Designing a minibinder against an archaeal flavodoxin

Target, an archaeal flavodoxin: MRKLVAYYSRTGNTRFVAEKIAEQLNADLCEVIDKKNRKGKLIYLTAGYAALREKLTKIEVTKSIQDYDFIIVGSPVWAGKIAPAIRTFLAKNDFSDKNVAFFVTLGGDKPEKALKNMKKAIAPKIPVEELGIINALKNPEEIEEQITTWCKEIQ

Starting binder, a helical protein of 69 residues: GLSEEEVEEIVDEMERKDMDSLEDLRRQRDVVLYMLELNPNDQDLNEHLRAVEEEIEEAKRRERRRRRQ

Computed backbone of the complex, before any changes:
């Protein structure tokens, strides 16, 4: 079984979790790059608004999902929604012959709304497992244990 | 409150320029408030609201001092 962890990260929280999952599963990494020029000191608000309005964006990926059997997809949560880059990735690709798992990273709200939003973006495909990680870079040792447990469940 | 179209216009401006004037700070607050209507317990949004309100109060103080000169 070939495994891929596809993620978008702005501040490193999602990248940290993605890298730990890939290490545990011996999976390849796929960075989903948001090509929209999101510059300025107000980027958090403008990107958050784009996520809130469920906007799509122009993306590039560093790997294709074609050669993988199990795809783990990770997104930060902005205003209760997944990032536009991940929404686009889920919409542009065919996951019908893949097993899929989701994770989200967030800064202190509950993950359930964001995970529901993420599942809707890939409908009707149902992920095999879901994970919400809160404050990944603030508690790295505690988060690594949580990741290890989750990875044993989804293998 | 603001319409969706009004919020979109403000967000477009945020992508193009710095918004540091008192008027611009108030428009930033309005966008944060719009987003909080859908996610009232979002910690990041509430923290941003507190920060922009503090900046607004400081900008008011600077504007009062400037007018006396």
């Amino acid at each position: 079984m070939r495994k891929l962890v596809a993620y978008y990260s702005r501040t490193g929280n999602t990248r940290f979790v993605a890298e730990k999952i890939a290490e545990q599963l011996n999976a390849d990494l796929c960075e989903v790059i948001d090509k929209k020029n999101r510059k300025g000191k107000l980027i958090y608000l403008t990107a958050g608004y784009a996520a809130l309005r469920e906007k799509l964006t122009k993306i590039e990926v560093t790997k294709s999902i074609q050669d993988y059997d199990f795809i783990i997809v990770g997104s930060p949560v902005w205003a209760g929604k997944i990032a536009p880059a991940i929404r686009t990735f889920l919409a542009k690709n065919d996951f019908s012959d893949k097993n899929v798992a989701f994770f989200v990273t967030l800064g202190g709200d509950k993950p359930e709304k964001a995970l529901k939003n993420m599942k809707k973006a890939i409908a009707p495909k149902i992920p095999v497992e879901e994970l919400g990680i809160i404050n990944a870079l603030k508690n790295p040792e505690e988060i690594e244990e949580q990741i290890t447990t989750w990875c044993k469940e989804i293998q | 409150g603001l319409s969706e179209e009004e919020v979109e216009e403000i967000v477009d401006e945020m992508e193009r320029k710095d918004m540091d004037s008192l008027e611009d700070l108030r428009r930033q607050r309005d966008v944060v408030l719009y987003m909080l209507e859908l996610n009232p317990n979002d910690q990041d949004l509430n923290e941003h609201l507190r920060a922009v309100e503090e900046e607004i109060e400081e900008a008011k103080r600077r504007e009062r001092r400037r007018r006396r000169q």

The site centres on a target helix carrying Tyr44, Leu45, Thr46, Gly48, Tyr49, Leu52 and Arg53. Around it lie Leu42, several lysines, Arg10, Trp78 and Ala79. All structures and outcomes here are computational predictions, with no experimental measurement behind them. Mutations are always in the binder, and each variant is compared with the parent sequence, the best design up to that point.

The first variant puts aspartate in place of Glu15, which pairs with target Lys36 and rests on Thr46, and serine in place of Asp42, a loop residue grazing target Ala79. Predicted binding is unchanged. Asp15 keeps the salt bridge and hydrogen-bonds to Thr46, so a shorter acid seems sufficient. Neither mutation is kept.

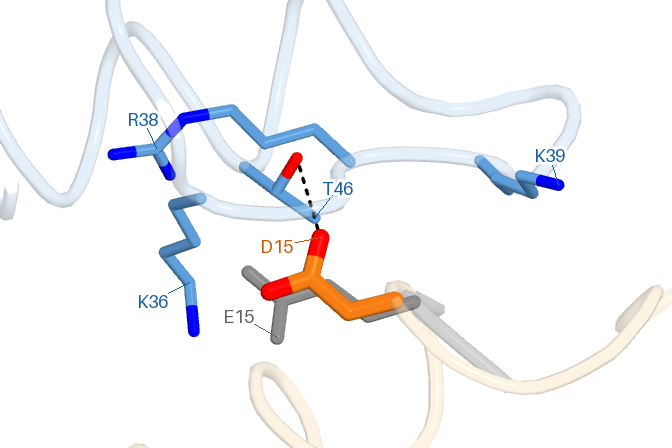
Aspartate in place of Glu15, with the old side chain gray, the new one orange, and target Lys36, Arg38, Lys39 and Thr46 blue. Dashes in these pictures mark polar contacts in a single prediction; some don't hold up in repeat predictions, and the text doesn't count them.

Next come valine in place of Glu4, which forms a salt bridge with target Arg53, and tryptophan in place of Tyr34, which only brushes target Tyr49 and Leu52. The modelled interaction gets stronger, and both enter the parent sequence. Val4 makes little contact, while Trp34 lies against Tyr49 and Leu52. The larger ring plausibly covers this hydrophobic patch better, though the two effects are not separated.

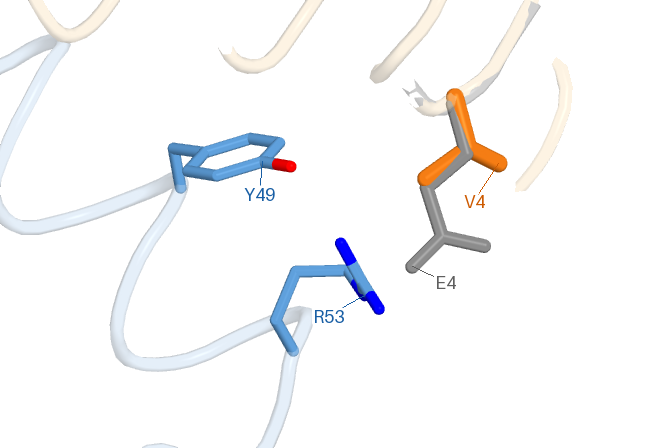
Valine in place of Glu4, beside target Tyr49 and Arg53.

In the second helix, methionine goes in place of Gln28, near target Leu42, and valine in place of Met35, which lies over target Gly48, Tyr49 and Leu52. Predicted binding is greatly reduced, and no reliable complex emerges. Short, branched valine may lack methionine's reach, but either mutation could be responsible.

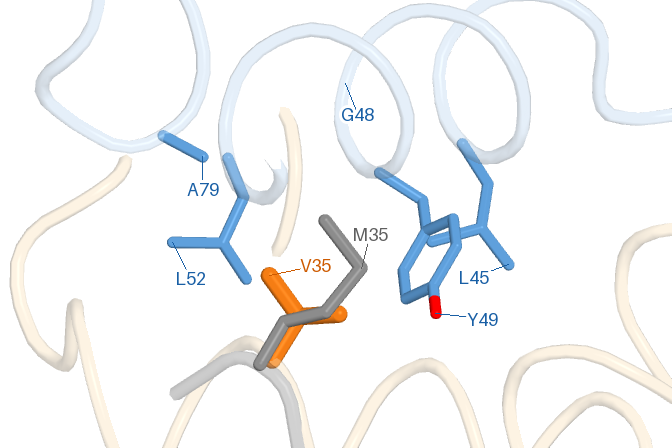
Valine in place of Met35, with target Leu45, Gly48, Tyr49 and Leu52.

Another variant has threonine in place of Met35, on that same patch, and arginine in place of Glu55, which grazes target Lys41. The pair is predicted to be severely damaging. The binder's placement is again uncertain, leaving no contacts to interpret. Threonine is short and polar, a likely poor match for a greasy surface.

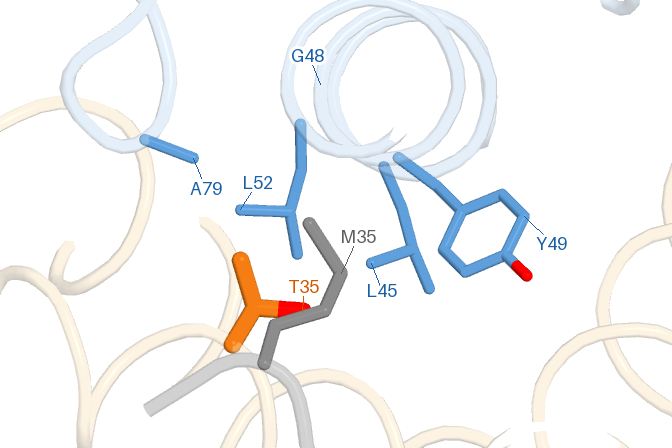
Threonine in place of Met35, near target Gly48, Tyr49 and Leu52.

Valine in place of Asn39, a loop residue hydrogen-bonded to the backbone of target Ala79, comes with isoleucine in place of His48, which rests on target Tyr44. This variant is expected to be a stronger binder and becomes the parent sequence. Val39 stays against Ala79 without the hydrogen bond, and Ile48 reaches both Tyr44 and Leu45 of the target. Extra nonpolar burial may explain the gain, which belongs to the pair.

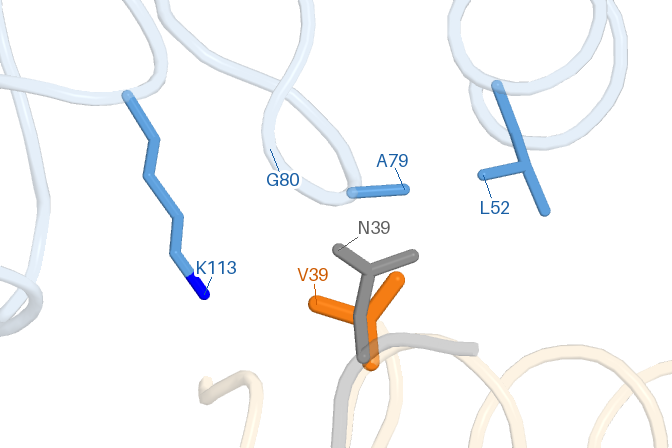
Valine in place of Asn39, with target Leu52, Ala79 and Gly80.

Glycine in place of Val11, which sits on target Thr46 and Tyr49, is combined with aspartate in place of Glu55, now paired with target Lys41. The modelled interaction gets much weaker. Asp55 keeps the salt bridge, but Gly11 hardly reaches Tyr49, and the binder's Glu8 and Trp34 also stop packing on that ring. Glycine is the likelier cause, since it removes a side chain and tends to destabilize helices.

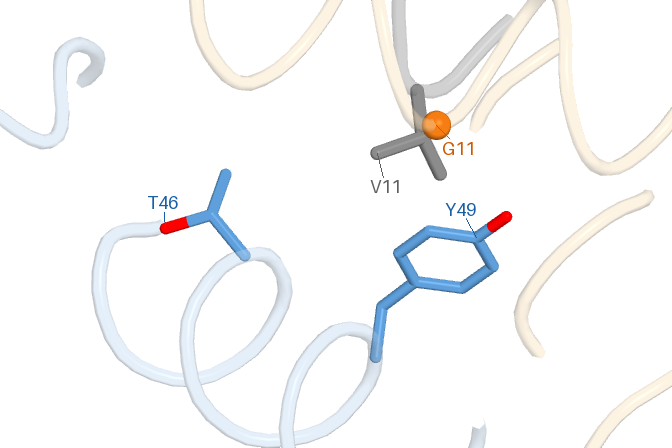
Glycine in place of Val11, opposite target Thr46 and Tyr49.

The third helix then takes threonine in place of Asp44, in light contact with target Val77 and Trp78, and lysine in place of Glu55, the partner of target Lys41. The combination is predicted to be tolerated but is not adopted. Thr44 only skims Val77, and Lys55 loses the salt bridge, which suggests that this ion pair contributes little.

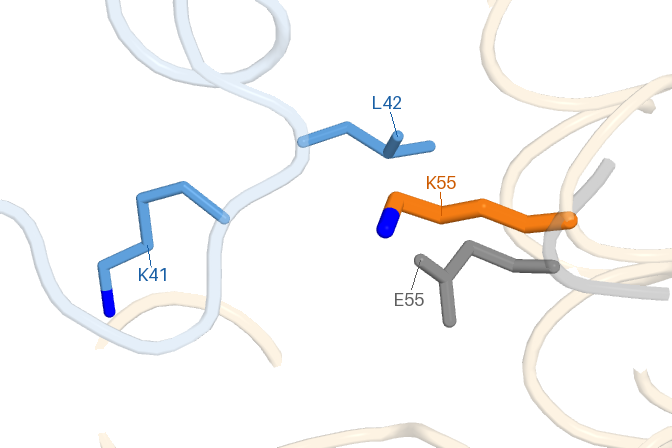
Lysine in place of Glu55, near target Lys41 and Leu42.

Alanine in place of Val4 trims a side chain at the fringe of target Tyr49 and Arg53. Predicted binding stays level, and valine remains. Ala4 still grazes Tyr49, and there was probably little packing to lose.

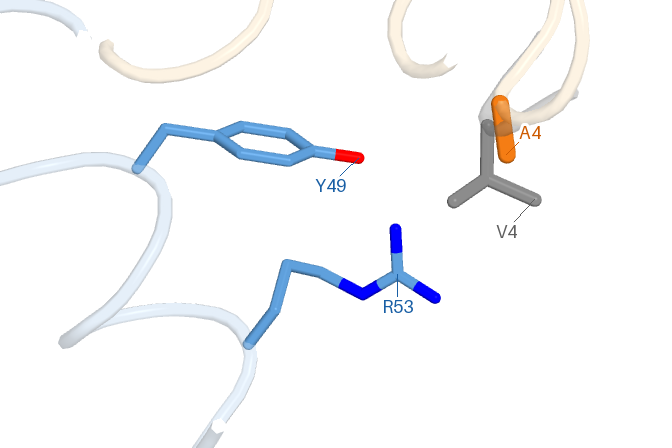
Alanine in place of Val4, with target Tyr49 and Arg53.

With tyrosine in place of Gln28, which lightly touches target Leu42 and Leu45, the design is expected to be a weaker binder. Tyr28 does settle against Leu42, so the contacts do not explain the decline.

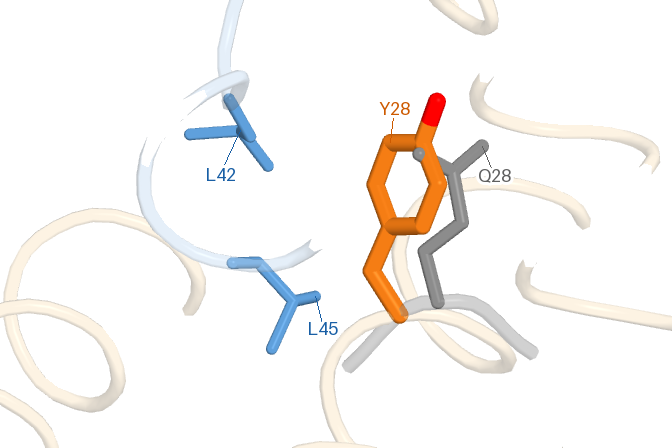
Tyrosine in place of Gln28, beside target Leu42 and Leu45.

Tyrosine in place of Met35, now resting on target Leu45, Tyr49 and Leu52, is paired with aspartate in place of Glu55, opposite target Lys41. Together they are predicted to be very harmful. Tyr35 hydrogen-bonds to the target helix backbone but no longer packs on either leucine, and Asp55 has no lasting contact. A rigid ring with a polar tip may fit less well than flexible methionine, although the aspartate could contribute.

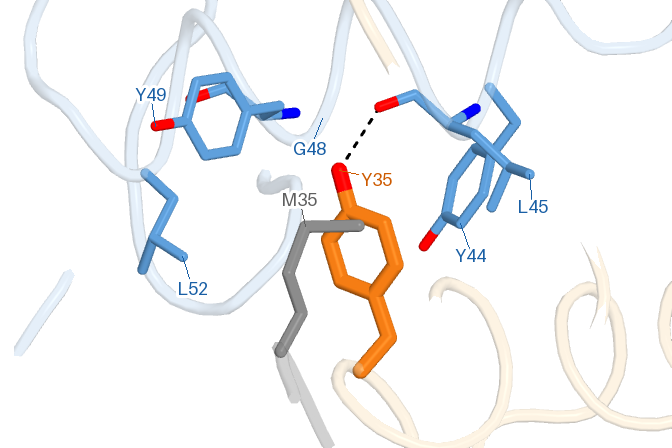
Tyrosine in place of Met35, against target Leu45, Gly48, Tyr49 and Leu52.

Leucine in place of Gln28 again changes the residue at the edge of target Leu42 and Leu45. Predicted binding is reduced. Leu28 meets Leu42, while the binder's Val31 loses its packing on target Leu45. As with tyrosine, a closer hydrophobic contact here brings no benefit, perhaps because it disturbs the seating of the helix.

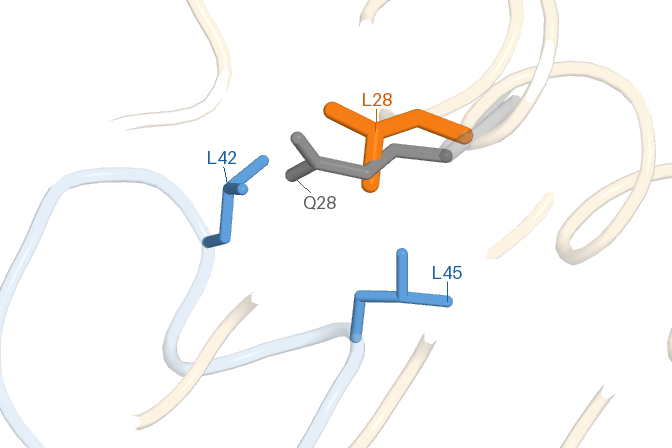
Leucine in place of Gln28, beside target Leu42 and Leu45.

Asparagine goes in place of Val32, which rests on target Leu45, and tryptophan in place of the binder's own Leu45, which brushes target Ala79. The modelled interaction gets far weaker, with no dependable binding arrangement. A polar amide against leucine could be costly, as could a bulky ring in a tight space.

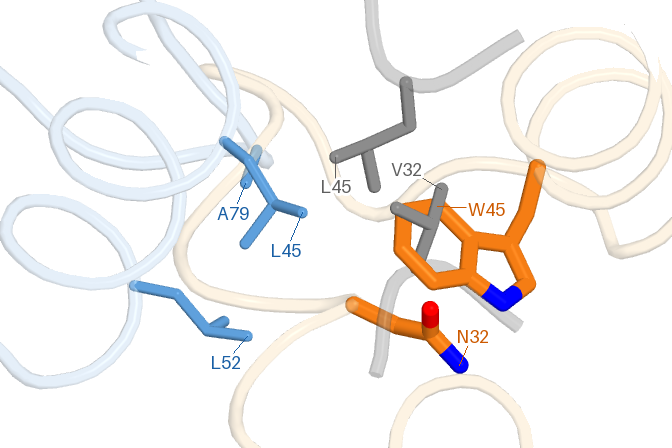
Asparagine in place of Val32 and tryptophan in place of binder Leu45, laid onto the parent's pose near target Leu45, Leu52 and Ala79.

Proline in place of Asp18 alters a loop residue with no persistent target contact. It is predicted to be harmless and is not carried forward. Pro18 also stays clear of the target, and the loop apparently accepts its rigidity.

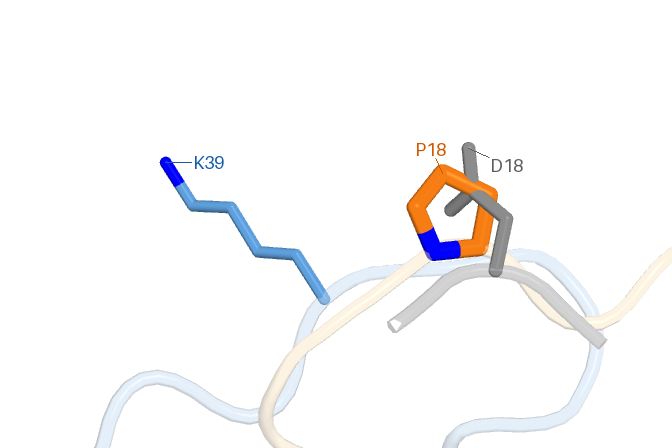
Proline in place of Asp18, with target Lys39.

When threonine goes in place of Val11, over target Thr46 and Tyr49, the modelled interaction gets weaker. Thr11 keeps Tyr49 but loses Thr46. Threonine has nearly valine's shape, with a hydroxyl replacing a methyl, so this position seems to need nonpolar bulk. That also fits the glycine result.

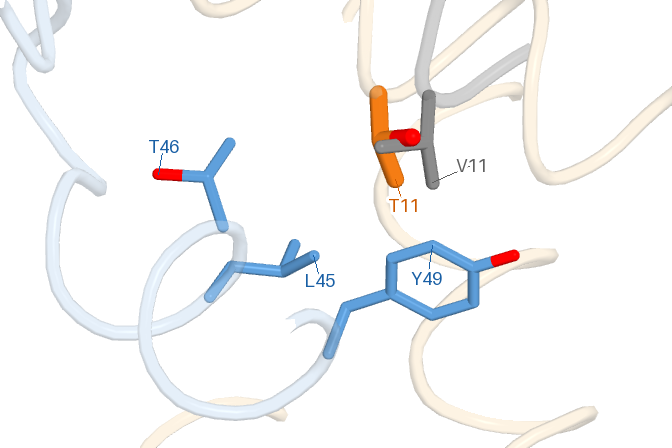
Threonine in place of Val11, with target Leu45, Thr46 and Tyr49.

Arginine in place of Glu8, which hydrogen-bonds to target Tyr49 and pairs with Lys55, comes with aspartate in place of Met35, on the target's hydrophobic patch. This is expected to be a much weaker binder, and its position cannot be modelled confidently. Aspartate would bury a charge, while arginine could be repelled by target Lys55.

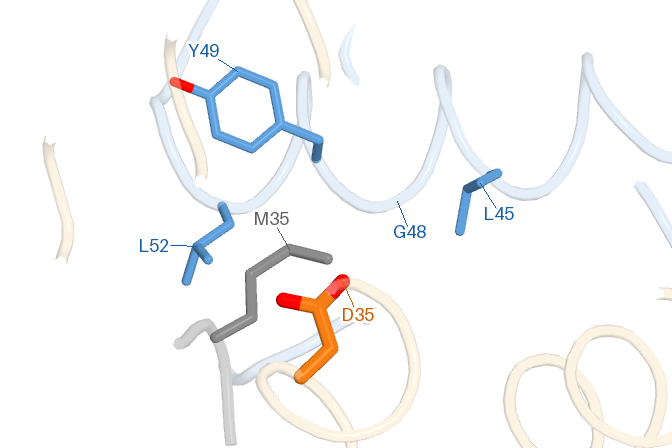
Aspartate in place of Met35, near target Leu45, Tyr49 and Leu52.

Glutamine in place of Glu55 neutralizes the partner of target Lys41. Predicted binding is about the same, so the parent sequence stands. Gln55 lies along Lys41 and Leu42, and the salt bridge again looks dispensable.

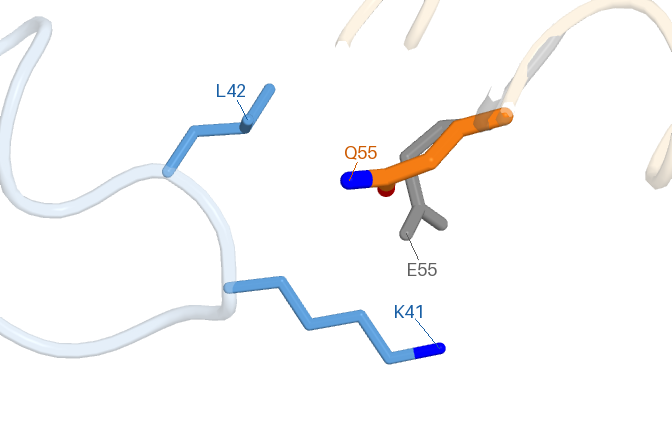
Glutamine in place of Glu55, with target Lys41 and Leu42.

Glutamate in place of Lys17, a loop residue without steady contacts, accompanies arginine in place of Ile48, which touches target Tyr44 and Leu45. The pair is predicted to be tolerated and is not kept. Arg48 still packs on Tyr44 and hydrogen-bonds to its backbone, possibly offsetting the lost leucine contact and the nearby positive charge of target Arg10.

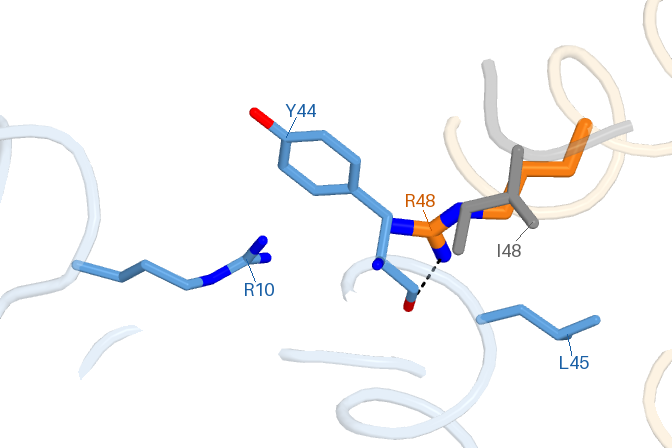
Arginine in place of Ile48, with target Arg10, Tyr44 and Leu45.

Phenylalanine in place of Asp44 changes a residue that only skims target Val77 and Trp78. Predicted binding is improved, and the mutation joins the parent sequence. Phe44 nestles among target Arg10, Tyr44, Gly48 and Trp78. Nearby, the binder's Glu47 gains a salt bridge with Arg10, and its Asp42 a hydrogen bond to the Ala79 backbone. The ring probably fills an aromatic-lined hollow that aspartate and threonine are too small to occupy.

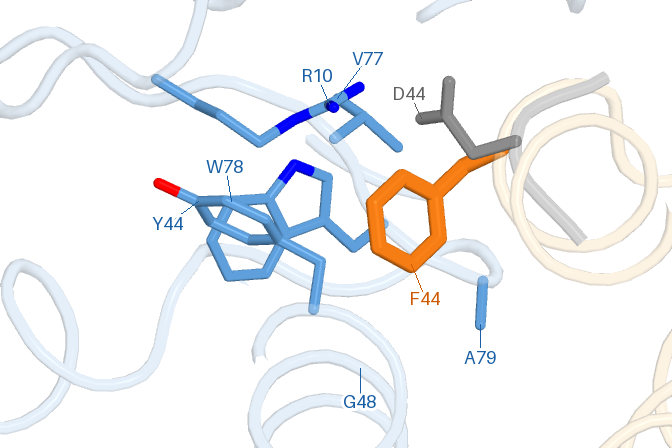
Phenylalanine in place of Asp44, among target Arg10, Tyr44, Gly48 and Trp78.

Serine goes in place of Glu8, which engages target Tyr49, Arg53 and Lys55, and methionine in place of Gln43, which rests on target Gly107. Predicted binding is unchanged, and neither is retained. Met43 keeps the Gly107 contact, while Ser8 gives up the hydrogen bond and salt bridges, so these likely add little overall.

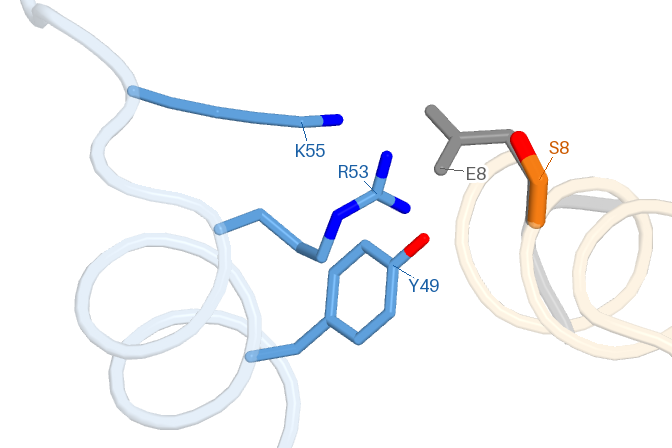
Serine in place of Glu8, with target Tyr49, Arg53 and Lys55.

The best design carries Val4, Trp34, Val39, Phe44 and Ile48. It has a confidently modelled interface and is expected to be a much stronger binder than the starting design.

Final sequence: GLSVEEVEEIVDEMERKDMDSLEDLRRQRDVVLWMLELVPNDQFLNEILRAVEEEIEEAKRRERRRRRQ

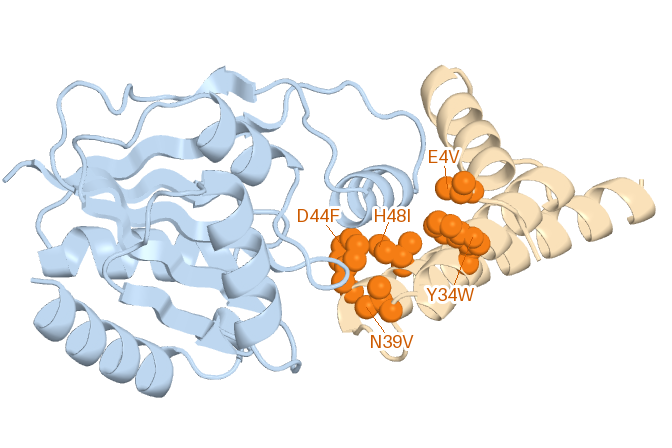
The final complex, with the target pale blue, the binder pale orange and the side chains that differ from the start as orange spheres.

For this target, the predictions favor nonpolar cover of the helix bearing Leu45, Tyr49 and Leu52, supplied by the binder's Val11, Val31, Val32, Trp34 and Met35. They also favor an aromatic ring at binder position 44, between target Tyr44 and Trp78. Phe44 and Val11 have the clearest support, from single mutations. Every variant lacking Met35 fares much worse, although each carries a second mutation. Trp34, Val39 and Ile48 arrive in pairs, so their individual value is less certain, and position 48 also appears to accept arginine.

The salt bridges from binder positions 4, 8 and 55 look optional in these models. The predictions argue against shrinking Val11 or making it polar, replacing Met35, and putting leucine or tyrosine in place of Gln28, where added hydrophobic contact comes with weaker predicted binding.